Side-chain edits to a minibinder against a Turicibacter cupin

The target is a cupin from Turicibacter: MQNQTQVVNLNFLNDRKEIVTSNEKYKCVYFNFEVGDGLAKHRHEGYATVLVLKGAVKMTFETENLPLAPENIFELSENMMLSFDARVVHDLVAQAPSQVLVTISERLS

The starting minibinder is: SEERERAAELLFALQEEFYRIKEEIDANGGRATPAQLARLEEIAREIRKYLDDADAYQFFYDDLMKFIARAKALQ

In silico complex, binder last:
């Protein structure tokens, strides 16, 4: 069926959202955000990473006690990666024009 | 914008309703009632209306559709 081994050059991905790869174990999606754009508050199954390739984003996580506490807010700039449990409610807001790679994996065990 | 903010609030409310229904189904040994399945399908239709935007809710939508398929298979 579909070959799972592929090379994707992110430099050629220019739409706001570009699916890099998706299979039964993980999804990788590349985003080109303008300032103020992002991913609205949500949650989903699995674990995720957010890697900032260019620009800057702010991620806010809502915990049951203190959702706006400083320890629930993460500012990421170029070459920073955040790894997190996607089941915690979260959002992402671009602070500058940004290129972001999001990877989502289901639980492996 | 007010319209985008309202849409985001609706999507989040639908998502949270899904998780409440999922907890009920899981607590019932994974068995969903016809009413629960119908509501999940309605939630999916509502969320689908907003997915053409490259939104994070695509990730959730994929989870939702997988859950519905599994619940139907257990019927």
């Amino acid at each position: 069926m579909q070959n799972q081994t592929q090379v994707v050059n992110l430099n050629f991905l220019n739409d706001r959202k570009e699916i890099v790869t998706s299979n039964e174990k993980y999804k990788c999606v590349y985003f080109n955000f303008e300032v103020g754009d992002g991913l609205a508050k949500h949650r989903h199954e699995g674990y995720a990473t957010v890697l900032v390739l260019k620009g800057a984003v702010k991620m806010t996580f809502e915990t049951e006690n203190l959702p706006l506490a400083p320890e629930n807010i993460f500012e990421l700039s170029e070459n920073m990666m955040l790894s997190f449990d996607a089941r915690v409610v979260h959002d992402l807001v671009a602070q500058a024009p940004s290129q972001v790679l999001v990877t989502i994996s289901e639980r492996l065990s | 914008s007010e319209e985008r903010e309202r849409a985001a609030e609706l999507l989040f409310a639908l998502q949270e309703e899904f998780y409440r229904i999922k907890e009920e189904i899981d607590a019932n040994g994974g068995r969903a009632t016809p009413a629960q399945l119908a509501r999940l399908e309605e939630i999916a239709r509502e969320i689908r209306k907003y997915l053409d935007d490259a939104d994070a809710y695509q990730f959730f939508y994929d989870d939702l559709m997988k859950f519905i398929a599994r619940a139907k298979a257990l019927q």

All structures and binding effects described here come from computation, and none has been measured.

Binder Asp55, in helix 3, only grazes target Arp-free side chains and backbone at Arg16, Lys17 and Leu39. What happens on changing aspartate 55 to leucine?

Prediction: The modelled interface improves, and this becomes the working design. Leu55 rests against target Arg16, Lys17 and Phe31, while hydrogen bonds form from the binder's Asp53 backbone to target Arg16 and from binder Gln58 to target Lys17. Leucine probably suits the aromatic ring and the hydrocarbon stems of the basic residues.

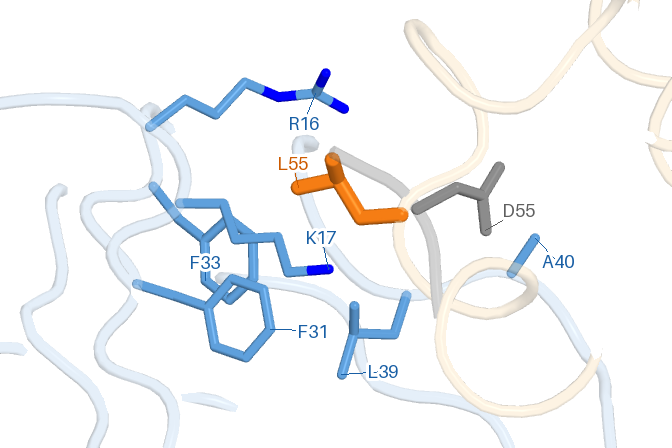
Aspartate 55 (gray) to leucine (orange), with target residues including Arg16, Lys17 and Phe31 in blue. Dashes in these pictures mark polar contacts in a single prediction; the text counts only contacts that most of the models share.

Binder Leu55 now lies against target Arg16, Lys17 and Phe31. How does changing leucine 55 to methionine compare?

Prediction: The design underperforms in silico, so leucine stays. Met55 keeps target Lys17 and Phe31 but loses Arg16, and the hydrogen bonds from binder Asp53 and Gln58 disappear. Both side chains are hydrophobic, which suggests that shape matters too.

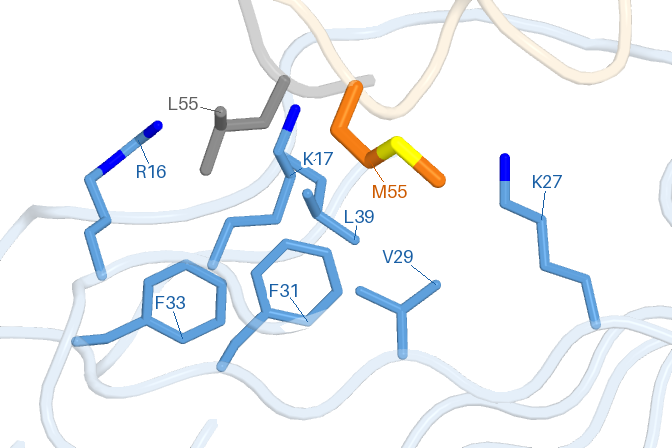
Leucine 55 to methionine, near target Arg16, Lys17 and Phe31.

In helix 1, binder Phe12 sits against target Lys41 and Val89. What follows from changing phenylalanine 12 to lysine?

Prediction: Computed binding goes down sharply, and Phe12 stays. No reliable bound arrangement emerges. Likely causes are the lost ring and a positive charge placed beside target Lys41.

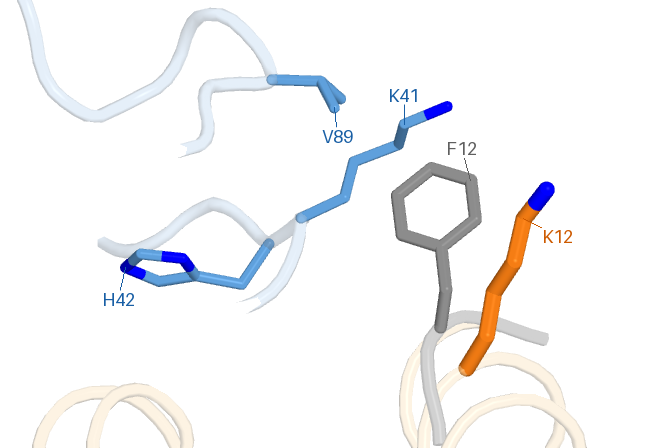
Phenylalanine 12 to lysine, beside target Lys41, His42 and Val89.

Binder Phe12 touches target Lys41 and Val89, while Phe59 in helix 3 meets target Lys27, His44 and Ile104. What if a design changes phenylalanine 12 to serine and phenylalanine 59 to glutamine?

Prediction: It comes out far behind the working design, with no dependable placement on the target. Polar side chains probably cannot replace the rings' packing, though the loss cannot be divided between the edits.

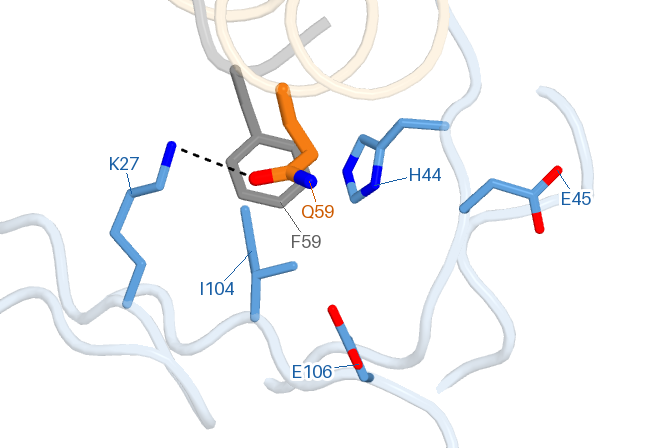
Phenylalanine 59 to glutamine, near target Lys27, His44 and Ile104.

Binder Tyr19, in helix 1, leans on target Arg43, and binder Leu55 on target Arg16, Lys17 and Phe31. How does tyrosine 19 to threonine fare together with leucine 55 to isoleucine?

Prediction: The pair is expected to impair binding severely and is dropped. The bound geometry is uncertain. Threonine may be too short to cover the arginine, and isoleucine's branch near the backbone may fit poorly, but neither edit is tested alone.

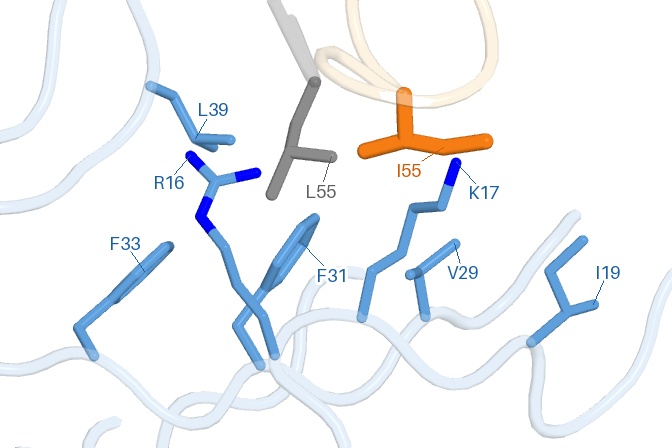
Leucine 55 to isoleucine, near target Arg16, Lys17 and Phe31.

Binder Gln15, in helix 1, touches target Arg43 and hydrogen-bonds to its backbone. Binder Ala56, in helix 3, nestles against target Leu39 and His42. What comes of changing glutamine 15 to isoleucine and alanine 56 to leucine?

Prediction: The modelled interface deteriorates greatly, and neither edit is kept. New contacts cannot be assigned. Isoleucine has no side-chain group for the hydrogen bond and leucine may crowd its neighbours, so either or both could be responsible.

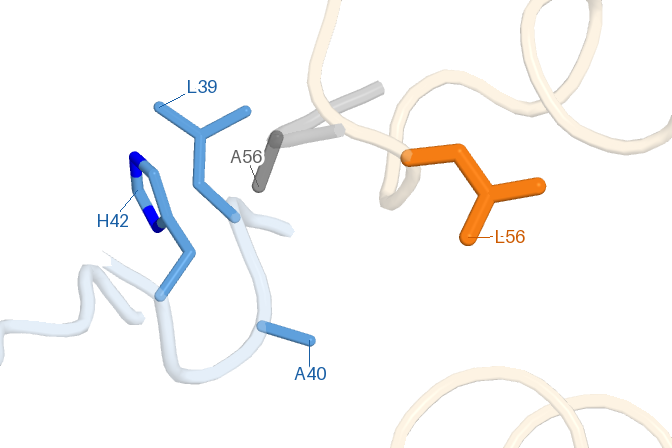
Alanine 56 to leucine, beside target Leu39, Ala40 and His42.

Along helix 3, binder Ala56 contacts target Leu39 and His42, and binder Asp62 forms a salt bridge with target Lys27. What about alanine 56 to arginine with aspartate 62 to threonine?

Prediction: This design underperforms badly in silico, yields no trustworthy complex and is set aside. Threonine removes the bridging charge while arginine brings bulk and charge to a small packing site, and both may contribute.

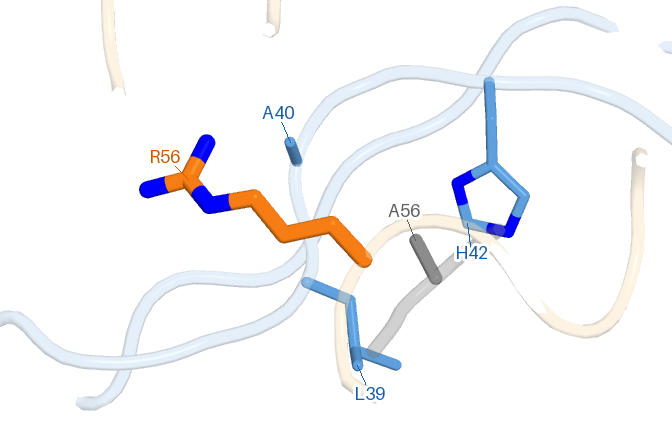
Alanine 56 to arginine, beside target Leu39, Ala40 and His42.

The ring of binder Phe12 covers target Lys41 and Val89. What is the effect of changing phenylalanine 12 to asparagine?

Prediction: Computed binding falls steeply, so the ring stays. The binder's placement is unresolved. Since asparagine is neutral, losing the large nonpolar surface seems harmful even without charge repulsion.

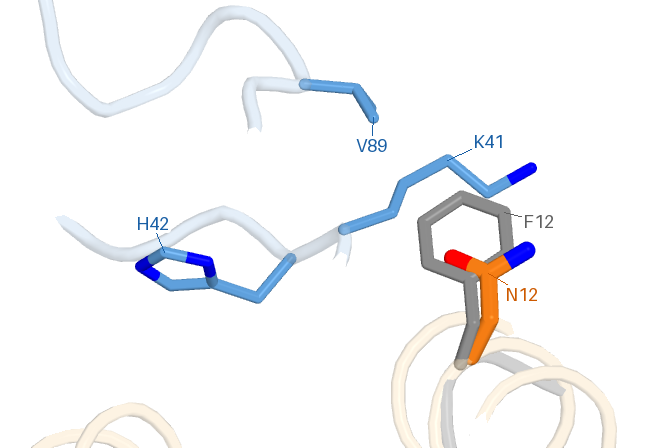
Phenylalanine 12 to asparagine, overlaid on the earlier design's pose, with target Lys41, His42 and Val89.

Binder Phe12 meets target Lys41 and Val89, and binder Phe59 meets target Lys27, His44 and Ile104. How does a design with phenylalanine 12 to tyrosine and phenylalanine 59 to tryptophan compare?

Prediction: It comes out behind, and both phenylalanines remain. Tyr12 keeps the same partners. Trp59 touches target Val29, Phe31, His44, Val102 and Ile104 but leaves Lys27, and binder Gln58 loses its hydrogen bond to target Lys17. Aromatic replacements appear to preserve docking, yet broader contact brings no net gain. Which edit carries the cost is unclear.

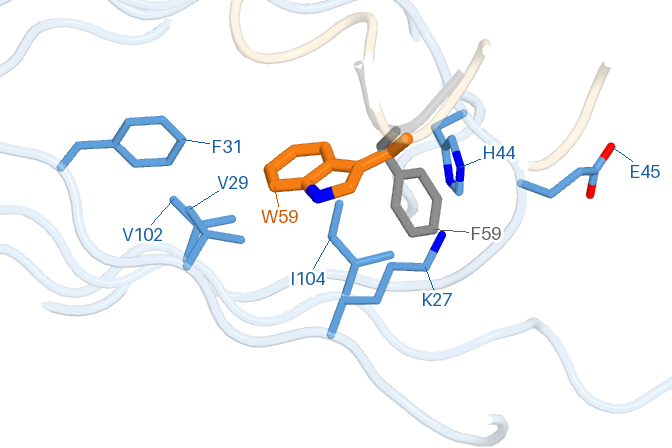
Phenylalanine 59 to tryptophan, among target Val29, Phe31, His44, Val102 and Ile104.

Binder Ala56 fits against target Leu39 and His42. What does changing alanine 56 to tyrosine do?

Prediction: The modelled interface deteriorates, and alanine is retained. Tyr56 keeps those partners and adds packing and a hydrogen bond to the backbone of target Ala40. However, binder Leu55 loses target Arg16 and Phe31, and binder Asp53 loses its backbone hydrogen bond to target Arg16. The large ring probably pushes the neighbouring stretch of binder out of place.

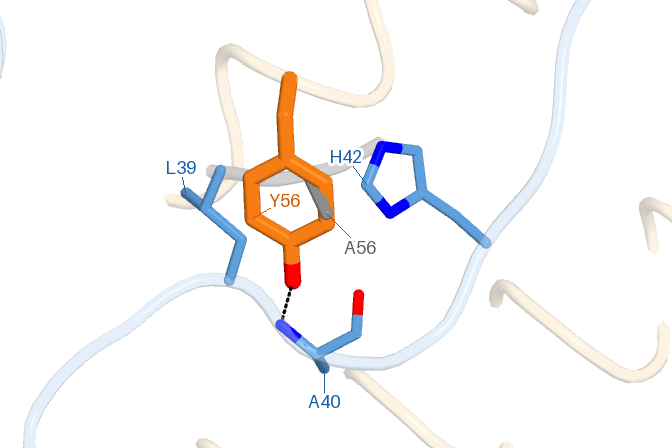
Alanine 56 to tyrosine, beside target Leu39, Ala40 and His42.

Binder Gln15 lies against target Arg43 and hydrogen-bonds to its backbone. What results from changing glutamine 15 to arginine?

Prediction: The edit is predicted to impair binding greatly and is discarded. No credible docking is found. A longer, positive side chain may be both crowded and repelled beside target Arg43.

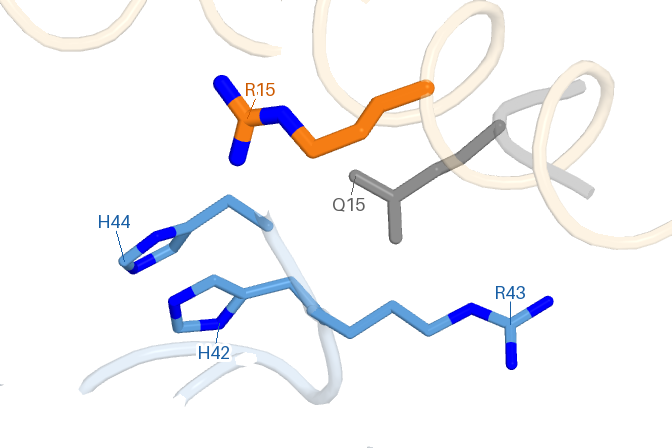
Glutamine 15 to arginine, near target His42, Arg43 and His44.

Binder Phe59 contacts target Lys27, His44 and Ile104, whereas binder Asp63, a turn along helix 3, has no consistent partner in the working design. What about phenylalanine 59 to asparagine with aspartate 63 to arginine?

Prediction: Computed binding drops a long way, and neither edit carries forward. The complex is too uncertain to read contacts from. Lost aromatic packing is a plausible cause, but the charge reversal could also matter.

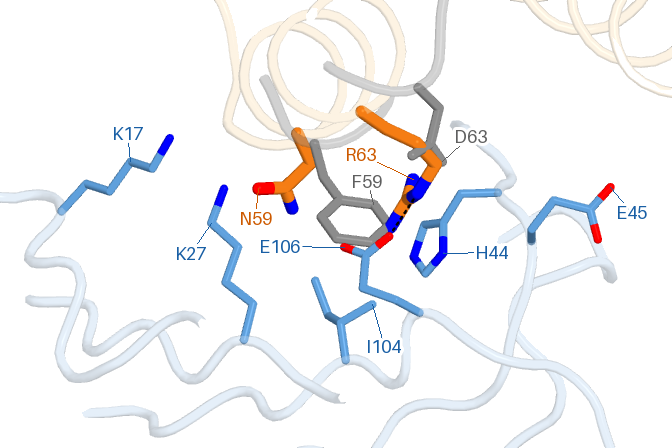
Phenylalanine 59 to asparagine and aspartate 63 to arginine, near target Lys27, His44, Glu45 and Ile104.

Binder Phe12 rests on target Lys41 and Val89, and binder Leu55 on target Arg16, Lys17 and Phe31. How do phenylalanine 12 to glutamate and leucine 55 to aspartate fare together?

Prediction: The design falls far behind the working design and has no well-defined bound position. Although both sites offer positive residues, opposite charges apparently cannot substitute for the nonpolar packing.

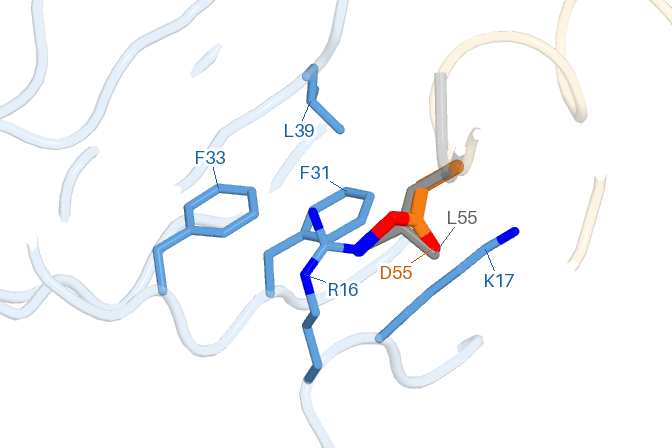
Leucine 55 to aspartate, near target Arg16, Lys17 and Phe31.

Binder Gln15 reaches the backbone of target Arg43 with a hydrogen bond. What happens on changing glutamine 15 to serine?

Prediction: The design underperforms in silico and is not kept. Ser15 makes no lasting contact, binder Gln58 loses its hydrogen bond to target Lys17, and binder Phe59 leaves target Lys27. Serine is polar but probably too short to span the gap.

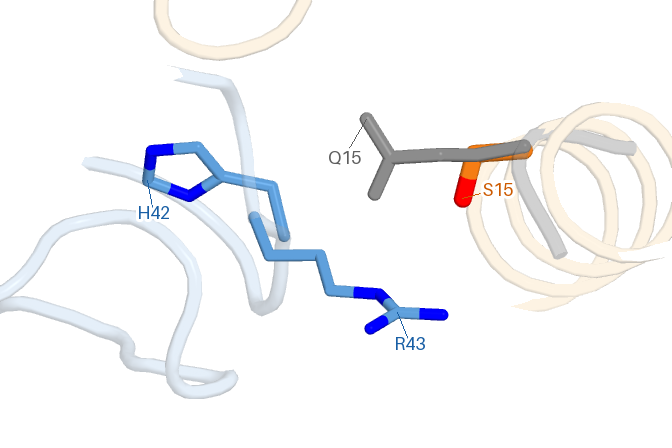
Glutamine 15 to serine, near target His42 and Arg43.

Given the same contacts between binder Gln15 and target Arg43, how does glutamine 15 to alanine compare?

Prediction: Computed binding goes down, leaving the working design unchanged. Ala15 has no stable partner and no other contacts are lost, which points to glutamine's own packing and hydrogen bond as useful in this design.

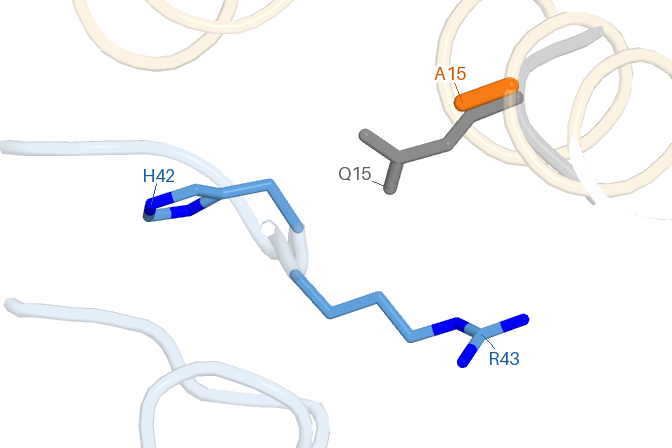
Glutamine 15 to alanine, near target His42 and Arg43.

Binder Phe60, in helix 3, has no persistent contact with the target. What follows from changing phenylalanine 60 to valine?

Prediction: The modelled interface improves greatly, and valine joins Leu55 in the working design. Val60 now sits against target His42. The smaller side chain may let the helix settle where the ring fitted awkwardly, though the new contact alone hardly explains so large a gain.

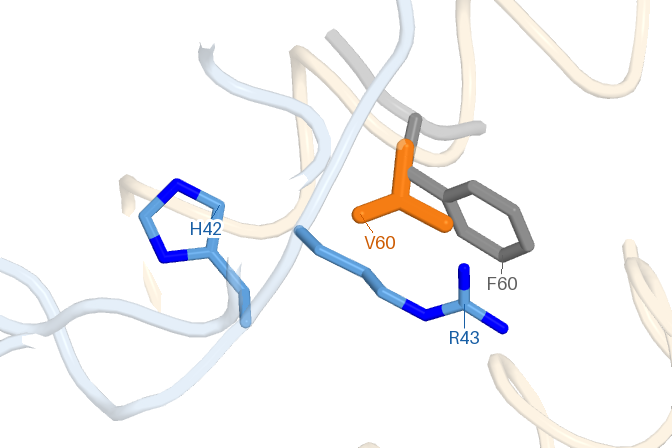
Phenylalanine 60 to valine, near target His42 and Arg43.

Binder Gln15 now touches target His42 and Arg43, still hydrogen-bonding to the latter's backbone. Binder Ala54, in a loop, has no regular target partner. What if a design changes glutamine 15 to glycine and alanine 54 to phenylalanine?

Prediction: It outperforms the working design in silico, and both edits are adopted. Gly15 has no stable contact and Phe54 only brushes target Ala40, but binder Glu16 gains packing against target Arg43, and binder Tyr19 against target His44 and Glu45. Helix 1 may sit closer, offsetting the lost hydrogen bond. Neither edit can take sole credit, particularly as serine and alanine at position 15 lower computed binding in the earlier working design.

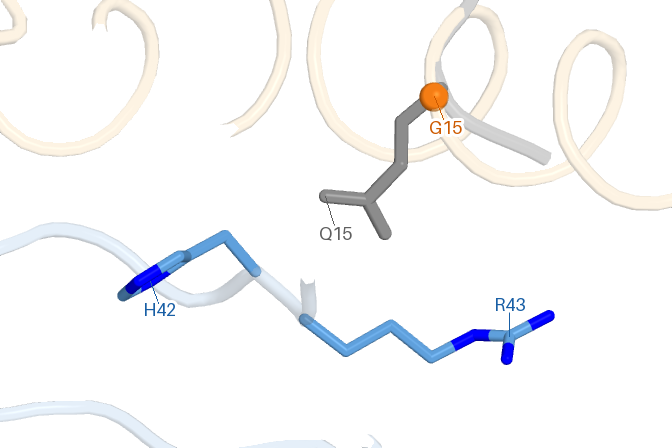
Glutamine 15 to glycine, near target His42 and Arg43.

Binder Tyr57, in helix 3, lies against target Lys41 and His42 and hydrogen-bonds to the Lys41 backbone. What does changing tyrosine 57 to phenylalanine do?

Prediction: Computed binding stays about level, and tyrosine remains. Phe57 keeps target His42 but loses its interactions with Lys41, suggesting that the hydroxyl adds little overall.

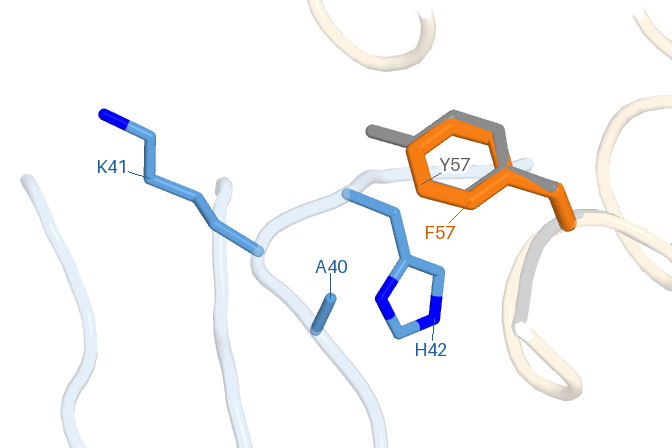
Tyrosine 57 to phenylalanine, beside target Ala40, Lys41 and His42.

Neither binder Asp26 in helix 1 nor binder Ile47 in helix 2 consistently touches the target. How does aspartate 26 to glutamate fare with isoleucine 47 to leucine?

Prediction: The design roughly ties in silico and is not adopted. Both new residues stay off the interface, which probably explains the tolerance, although binder Tyr57 loses its packing against target Lys41.

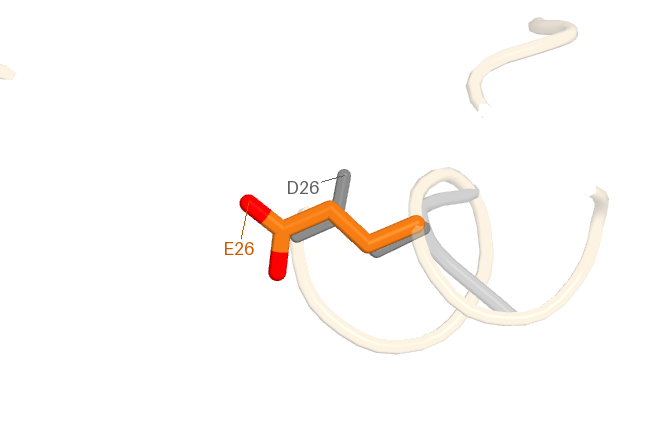
Aspartate 26 to glutamate, with no target residue near enough to draw.

The best design overall combines glutamine 15 to glycine, alanine 54 to phenylalanine, aspartate 55 to leucine and phenylalanine 60 to valine, and comes out far ahead of the start in the prediction. Its sequence is: SEERERAAELLFALGEEFYRIKEEIDANGGRATPAQLARLEEIAREIRKYLDDFLAYQFVYDDLMKFIARAKALQ

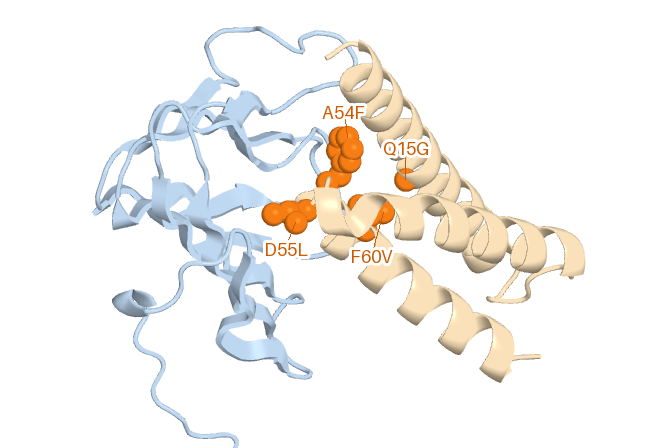
The whole final complex, with the target pale blue, the binder pale orange and side chains that differ from the start as orange spheres.

Against this cupin, the predictions favor closely fitted nonpolar side chains on binder helices 1 and 3. They favor phenylalanine at 12 against target Lys41, His42 and Val89, and leucine at 55 against target Arg16, Lys17 and Phe31. Phenylalanine at 59, over target Val29, Phe31, His44 and Ile104, also appears preferred, though it is edited only in pairs. Around target His42, they favor alanine at 56, valine at 60, and either tyrosine or phenylalanine at 57. Glycine at 15 is supported only alongside phenylalanine at 54, in a design where binder Tyr19 spreads across target Arg43, His44 and Glu45.

Modelled salt bridges surround this core, linking binder Glu16, Lys22, Asp62 and Lys66 to target Arg43, Glu45, Lys27 and Glu106, respectively, although none is tested alone. The predictions argue against arginine at 15, bulk at 56, and trading the nonpolar side chains at 12, 55 and 59 for polar or charged ones, even where the target offers an opposite charge.